The starting design is a nanobody (VHH) directed at a cytoplasmic protein from Oceanospirillaceae, possibly a single domain of it.

Target sequence: MQIDDAPDEGVIAIPYERLDKATLDAIAEDFVTREGTDYGDVEYSLQDKIAQVIEQLRRGEATLLYDPVQQTCHIQLTATLRQFGWQP

Starting nanobody: EVQLVESGGGLVQPGGSLRLSCAASGGIGAFTIMGWFRQAPGKEREFVAAIMMRVGSTAYADSVKGRFTISADNSKNTAYLQMNSLKPEDTAVYYCAKPRDNGEYDWGQGTLVTVSS

Here is the predicted structure of the unmutated complex.
């Protein structure tokens, strides 16, 4: 699976399974604590929200993006990528 | 919530060019997406172009590939849509959009582009 063939280098979709658990959990934690994410209301623990994001990755509802230049990762909703013209 | 301020629309002859701008009030990180949709009278809103602001990945609708170019000026949190070789079928209200992490979008106010003899 690839993000847009315009080879602007940078950003690639990677399988979440390639990350070790600690790294994946940290990326998911960052995602659930960012503005506007809606992975649960106040009654869910942080660990429950992280598990929900990882499940979305497993089902393909979220996509893990990687910037090899900055060596950073980002989680984006797959439907959003498709609506804005990418084919993850 | 991020405010999106659009500019650059107008009336132009077929074959002409226009440049749209969309300035965001904040919330721009490396993977932040900004893009343009358009809606002609009586038609559904359709995707035009998008960019991931700092990393620079772009996507285009087939109908505009080769004629439109999206770019970013990250010092101004602004995306630009350069529209060349304009055709009457490009006539529409153009809306800047920035998706949020929850799947909702921030939208600009809309800018009318009219391509007419």
């Amino acid at each position: 699976m690839q993000i847009d063939d315009a080879p602007d280098e940078g950003v690639i979709a990677i399988p979440y399974e390639r990350l070790d658990k600690a790294t994946l959990d940290a990326i998911a934690e960052d995602f659930v604590t960012r503005e506007g994410t809606d992975y649960g209301d106040v009654e869910y623990s942080l660990q429950d929200k992280i598990a929900q994001v990882i499940e979305q990755l497993r089902r393909g509802e979220a996509t893990l993006l990687y910037d090899p230049v900055q060596q950073t990762c980002h989680i984006q909703l797959t439907a959003t990528l498709r609506q804005f013209g990418w084919q993850p | 919530e991020v405010q999106l301020v659009e500019s650059g629309g107008g009336l132009v002859q077929p074959g002409g060019s226009l440049r749209l701008s969309c300035a965001a009030s904040g919330g721009i990180g490396a993977f932040t997406i900004m893009g343009w949709f358009r809606q002609a009278p009586g038609k559904e809103r359709e995707f035009v172009a998008a960019i991931m602001m700092r990393v620079g990945s772009t996507a285009y609708a087939d109908s505009v590939k080769g004629r439109f170019t999206i770019s970013a000026d990250n010092s101004k949190n602004t995306a630009y849509l350069q529209m060349n070789s304009l055709k009457p079928e490009d006539t529409a209200v153009y809306y800047c959009a920035k998706p949020r992490d929850n799947g909702e979008y921030d939208w600009g106010q809309g800018t009318l582009v009219t391509v007419s003899s």

Numbering is sequential along each chain rather than by an antibody scheme, and residues belong to the binder unless marked as the target's. Ile33, Phe37, Phe47, Ala50, Ala97, Pro99 and Tyr105 surround target Phe84, while CDR2 meets target Val11 and Trp86. Phe31 in CDR1 lies against target Val11, Leu65, Asp67 and His74, and Asp101 in CDR3 forms a salt bridge with target Arg34.

All structures and outcomes here are computed, and none comes from an assay. Each step is compared with the reference, the best design up to that point.

## Step 1

With p.Asp101Asn, predicted binding is stronger. This CDR3 residue gives up its salt bridge with target Arg34, instead packing against target Phe31 and hydrogen-bonding to its backbone. The binder's own Phe31 gains a backbone hydrogen bond to target Gln76. Unlike aspartate, asparagine can donate a side-chain hydrogen bond, which may suit this spot. The variant becomes the reference.

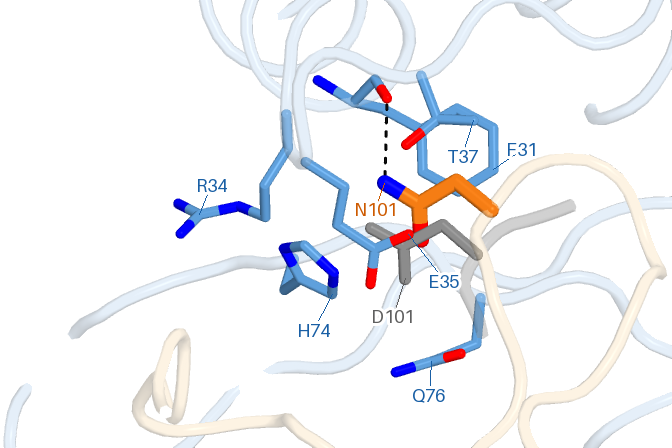
Position 101 in p.Asp101Asn beside target Phe31 and Arg34, with the old side chain gray, the new one orange and target residues blue. These views use one predicted model apiece and draw its polar contacts as dashes; a bond that most other predictions lack is treated as absent in the text.

## Step 2

The pair p.Val55Gln + p.Arg100Trp brings a predicted gain. Gln55 in CDR2 keeps valine's contacts with target Val11 and Asp67 and adds a hydrogen bond to the latter. In CDR3, Trp100 rests against target Glu35, which arginine only grazed. Some packing at Phe31 and Met52 is lost, as is the backbone bond to target Gln76. Either edit could account for the gain, and both are carried forward.

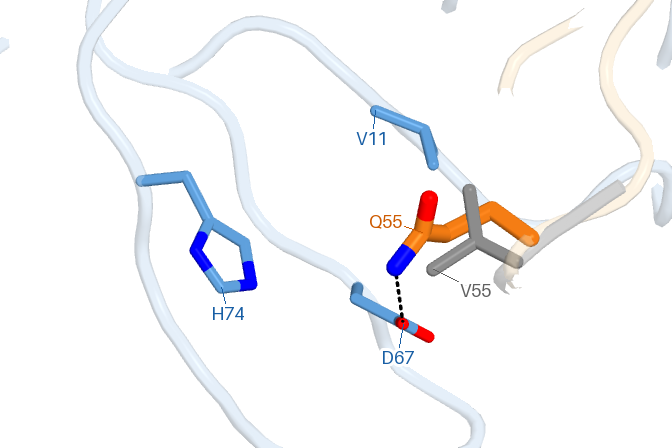
The p.Val55Gln edit with target Val11, Asp67 and His74.

## Step 3

Predicted binding is essentially unchanged by p.Met52Phe + p.Ser57Met. Phe52 keeps target Val11 and Trp86 as neighbours and trades target Ile3 for Leu65 and Leu81. Met57 replaces serine's hydrogen bond to target Trp86 with packing on that residue and target Val11. Added nonpolar contact may simply offset the lost bond. The reference stands.

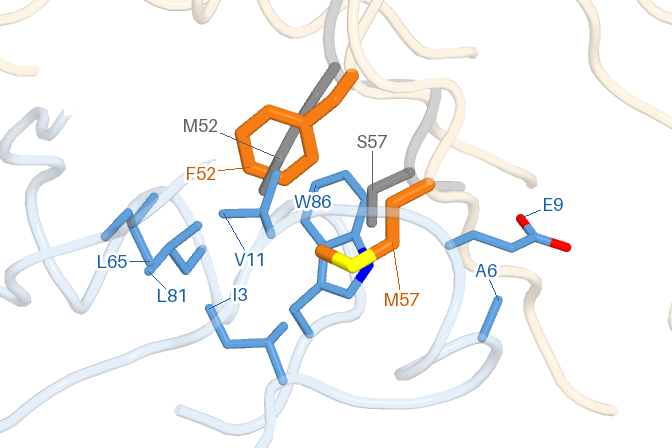
The p.Met52Phe + p.Ser57Met edits among target Val11, Leu65, Leu81 and Trp86.

## Step 4

A predicted loss follows p.Asn101Gln. The side chain loses both its packing and its hydrogen bond with target Phe31, settling against target Gly36. The amide is the same but sits one methylene further out, so reach appears to matter. Asn101 stays.

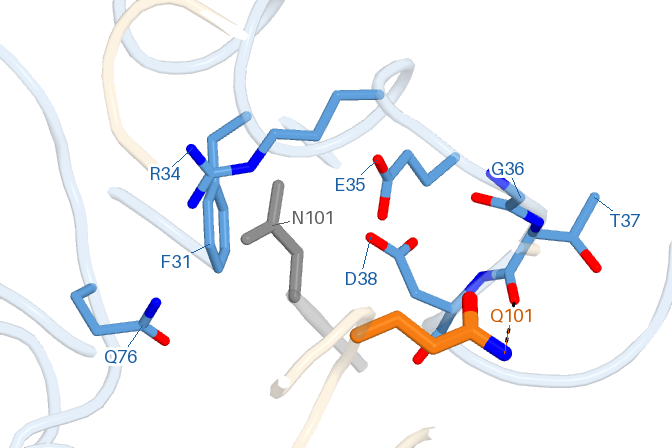
The p.Asn101Gln edit near target Phe31 and Gly36.

## Step 5

Under p.Phe31Tyr + p.Tyr105Ile, predicted binding is stronger. Tyr31 leaves target Leu65 for Arg34, keeps target His74 and restores the backbone bond to target Gln76. Ile105 in CDR3 packs against target Phe84, as tyrosine did. Thr32 gains a hydrogen bond to target Glu35, while Gln55 loses its bond to target Asp67. CDR1 may be better seated, though neither edit is tested alone. Both enter the reference.

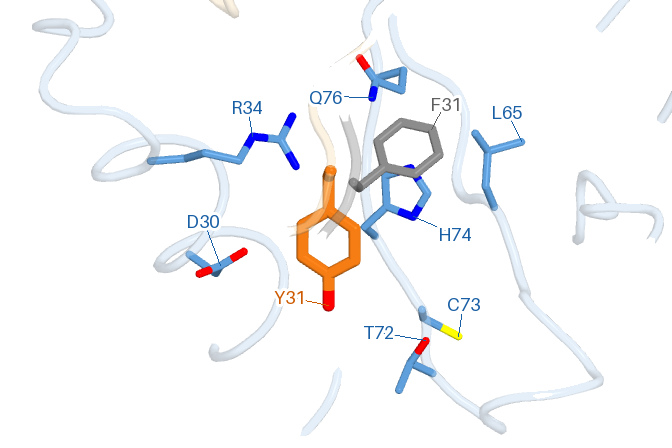
The p.Phe31Tyr edit with target Arg34, Leu65, His74 and Gln76.

## Step 6

The CDR1 pair p.Thr32Pro + p.Ile33Pro produces a large predicted loss. Pro32 has no hydroxyl to bond with target Glu35, and Pro33 keeps target Gln76 and Trp86 but loses Phe84. The binder shifts, drawing Met52 and Gln55 off target Val11. Consecutive prolines restrict the backbone and probably distort the loop. Neither is kept.

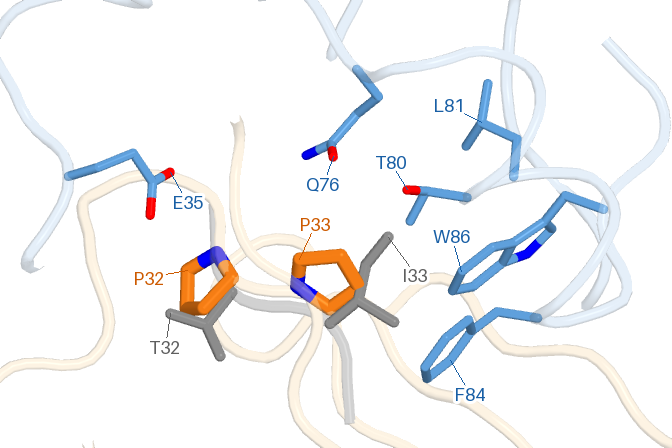
The p.Thr32Pro + p.Ile33Pro edits near target Glu35, Gln76, Phe84 and Trp86.

## Step 7

With p.Gly29Arg + p.Gly35Tyr, predicted binding is much weaker. In the reference, these CDR1 glycines only brush target Glu35 and Phe84, respectively. The variant has no reliable placement, so its contacts cannot be read. A tyrosine at 35 might crowd the space around target Phe84, but the arginine could also contribute. Both glycines remain.

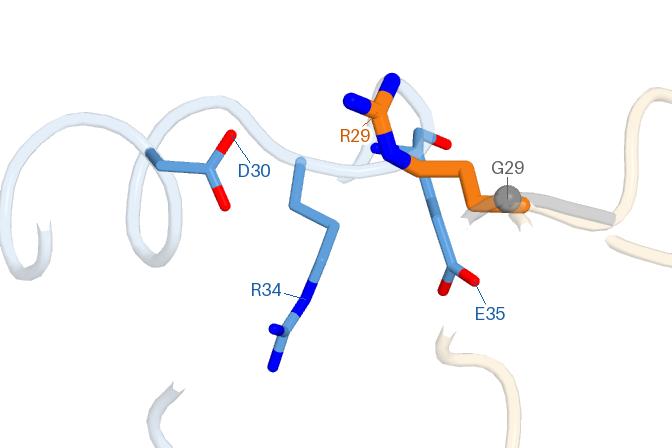
The p.Gly29Arg edit, laid onto the earlier design's pose, near target Asp30, Arg34 and Glu35.

## Step 8

The result of p.Pro99Leu + p.Ile105Leu is a large predicted loss. Both original CDR3 residues contact target Phe84, and Pro99 also meets target Thr80. The variant cannot be positioned with confidence. Leucine preserves nonpolar character, so shape or the loss of proline's rigidity may be responsible. The reference is unchanged.

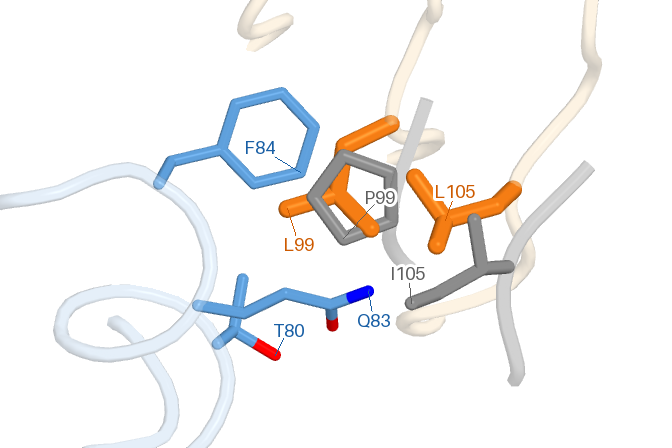
The p.Pro99Leu + p.Ile105Leu edits beside target Thr80, Gln83 and Phe84.

## Step 9

For p.Lys98Arg, predicted binding is weaker. Lys98 in CDR3 forms a salt bridge with target Glu35, whereas arginine merely skims target Phe84. Thr32 also loses its bond to target Glu35, and new bonds from Asn101 and Asn102 to the target backbone do not compensate. The charge is conserved, which suggests that the bulkier guanidinium fits poorly. Lysine is retained.

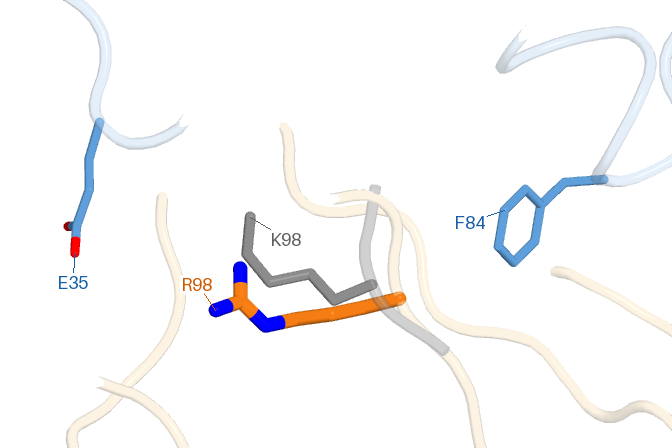
The p.Lys98Arg edit with target Glu35 and Phe84.

## Step 10

The CDR2 pair p.Gln55Tyr + p.Ser57His gives a predicted loss. Tyr55 leaves target Val11 and makes only glancing contact around target Asp67 and His74. His57 reaches target Val11 but lacks serine's hydrogen bond to target Trp86. The rings seem to add too little to replace what is lost, and both are dropped.

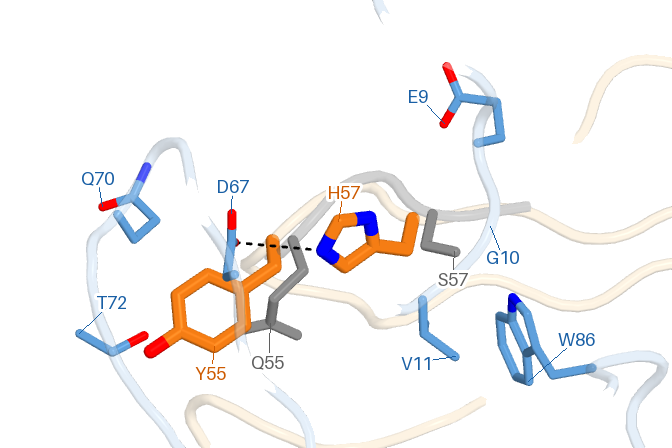
The p.Gln55Tyr + p.Ser57His edits near target Val11, Asp67 and Trp86.

## Step 11

Predicted binding is weaker with p.Tyr31Lys + p.Ser57Leu. Lys31 forms a salt bridge with target Asp30, but brings its positive charge close to target Arg34 and loses the backbone bond to target Gln76. Leu57 scarcely reaches target Trp86, although Thr58 now bonds to it through its backbone. Met52 and Gln55 leave target Val11, and Thr32 releases target Glu35. Repulsion, looser CDR2 packing or both could explain the result. The reference holds.

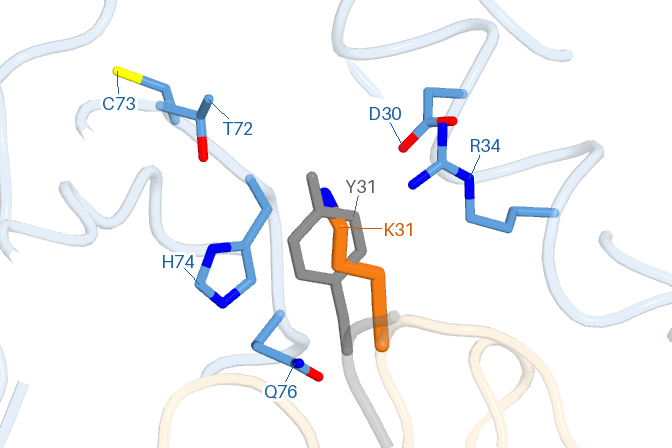
The p.Tyr31Lys edit among target Asp30, Arg34, His74 and Gln76.

## Step 12

On its own, p.Ile105Leu yields a predicted loss. Leucine still meets target Phe84 and adds target Gln83, but Thr32 and Trp100 lose target Glu35, and Trp100 also leaves target Thr37. The altered branching may reposition CDR3. This loss is smaller than in step 8, implicating p.Pro99Leu there, alone or in combination. Ile105 stays.

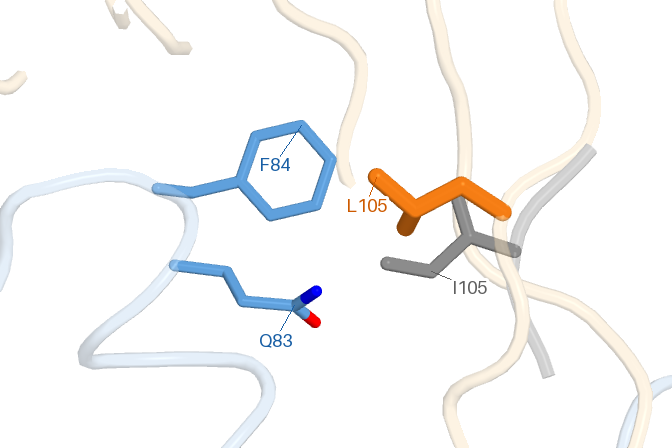
The p.Ile105Leu edit beside target Gln83 and Phe84.

## Step 13

The edit p.Tyr31Asn leaves predicted binding about level. Asparagine loses contact with target Arg34 but keeps target His74 and the backbone bond to target Gln76, while Arg54 gains a backbone bond to target Gln70. An aromatic ring therefore seems dispensable at 31. The reference keeps tyrosine.

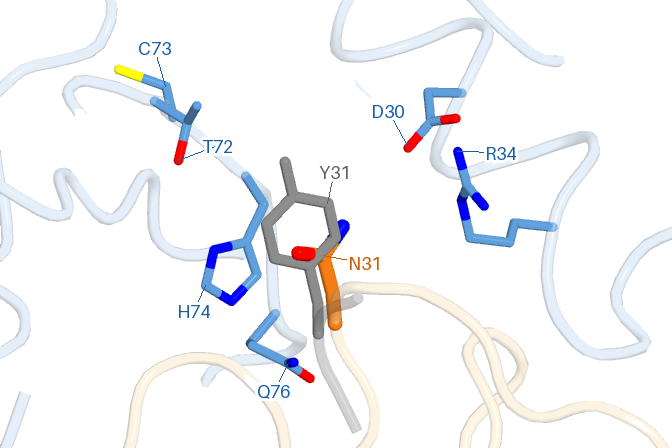
The p.Tyr31Asn edit with target Arg34, His74 and Gln76.

## Step 14

A large predicted loss accompanies p.Ser57Arg + p.Gly103Asp. Arg57 exchanges serine's bond to target Trp86 for packing on target Val11 and Trp86 and a bond to the backbone of target Val11. Gly103 in CDR3 lightly touched target Leu77, whereas aspartate finds no stable partner. Lys98 loses its salt bridge and Asn101 its bond to target Phe31. This hints at a disturbed CDR3, though the edits are not separated. Neither is carried forward.

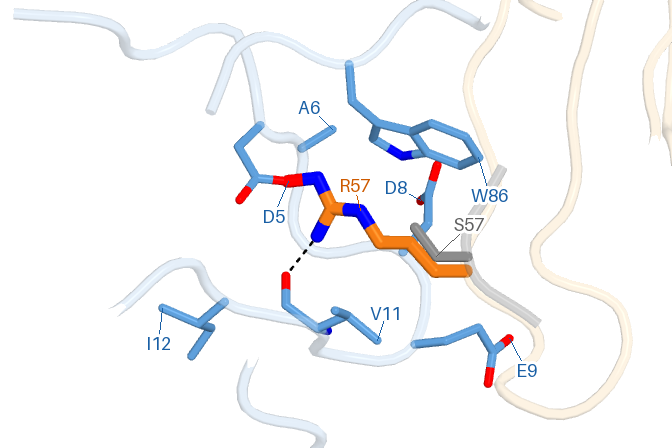
The p.Ser57Arg edit near target Val11 and Trp86.

## Step 15

With p.Gly35Leu + p.Lys98Arg, predicted binding is far weaker. The edits replace the glycine beside target Phe84 and the lysine paired with target Glu35, and no dependable binding mode emerges. Arg98 alone costs less in step 9, so bulk at 35 probably adds to the damage, consistent with step 7. The reference is retained.

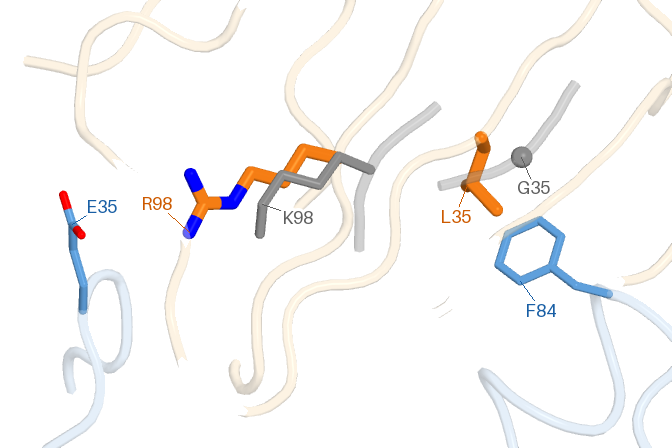
The p.Gly35Leu + p.Lys98Arg edits with target Glu35 and Phe84.

## Step 16

The pair p.Gly27Ser + p.Tyr31Asn makes no appreciable difference to predicted binding. Position 27 in CDR1 has no lasting target contact as either residue, and Asn31 repeats its contacts from step 13. The serine appears neutral, and the reference stands.

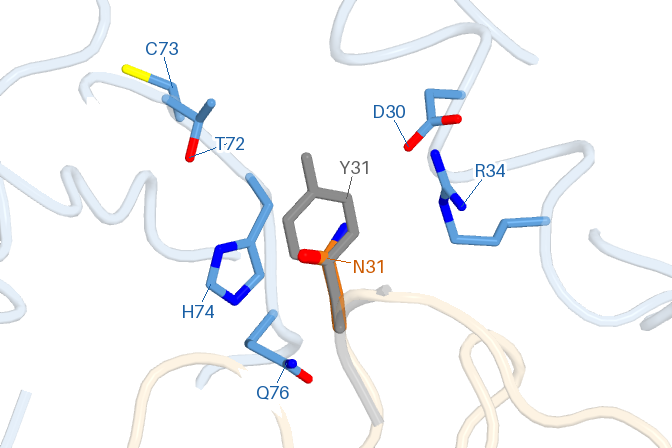
The p.Tyr31Asn edit near target Arg34, His74 and Gln76.

## Final design and target preferences

The best design is the step 5 variant, p.Phe31Tyr + p.Val55Gln + p.Arg100Trp + p.Asp101Asn + p.Tyr105Ile. Its predicted binding is far stronger than that of the start, and its interface is modelled with confidence.

Final nanobody: EVQLVESGGGLVQPGGSLRLSCAASGGIGAYTIMGWFRQAPGKEREFVAAIMMRQGSTAYADSVKGRFTISADNSKNTAYLQMNSLKPEDTAVYYCAKPWNNGEIDWGQGTLVTVSS

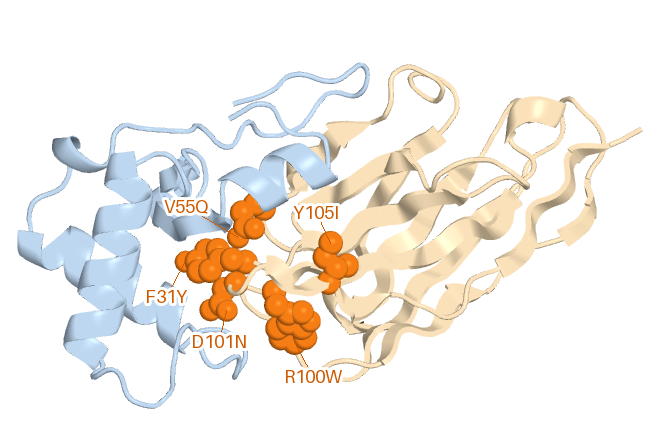
The whole final complex, with the target pale blue, the binder pale orange and side chains that differ from the start as orange spheres.

The predictions favor a close nonpolar fit around target Phe84 and Trp86, supplied by Ile33, Phe37, Phe47, Ala50, Met52, Ala59, Ala97, Pro99 and Ile105. Beside it, they favor precisely sized polar groups: Lys98 and Thr32 for target Glu35, and the short amide of Asn101 for the backbone of target Phe31. Trp100 covers target Glu35 and Thr37, and Gln55 meets target Val11, although their benefit is seen only jointly. Position 31 accepts tyrosine or asparagine, both preserving contact with target His74 and Gln76. Ser57 bonds to target Trp86, and no variant replacing it comes out ahead.

The predictions disfavor Arg98, Gln101 and Leu105, each a conservative edit that is a loss by itself. On the less direct evidence of paired edits, they also argue against bulk at 35, prolines at 32 and 33, leucine at 99, a positive charge at 31 and aspartate at 103.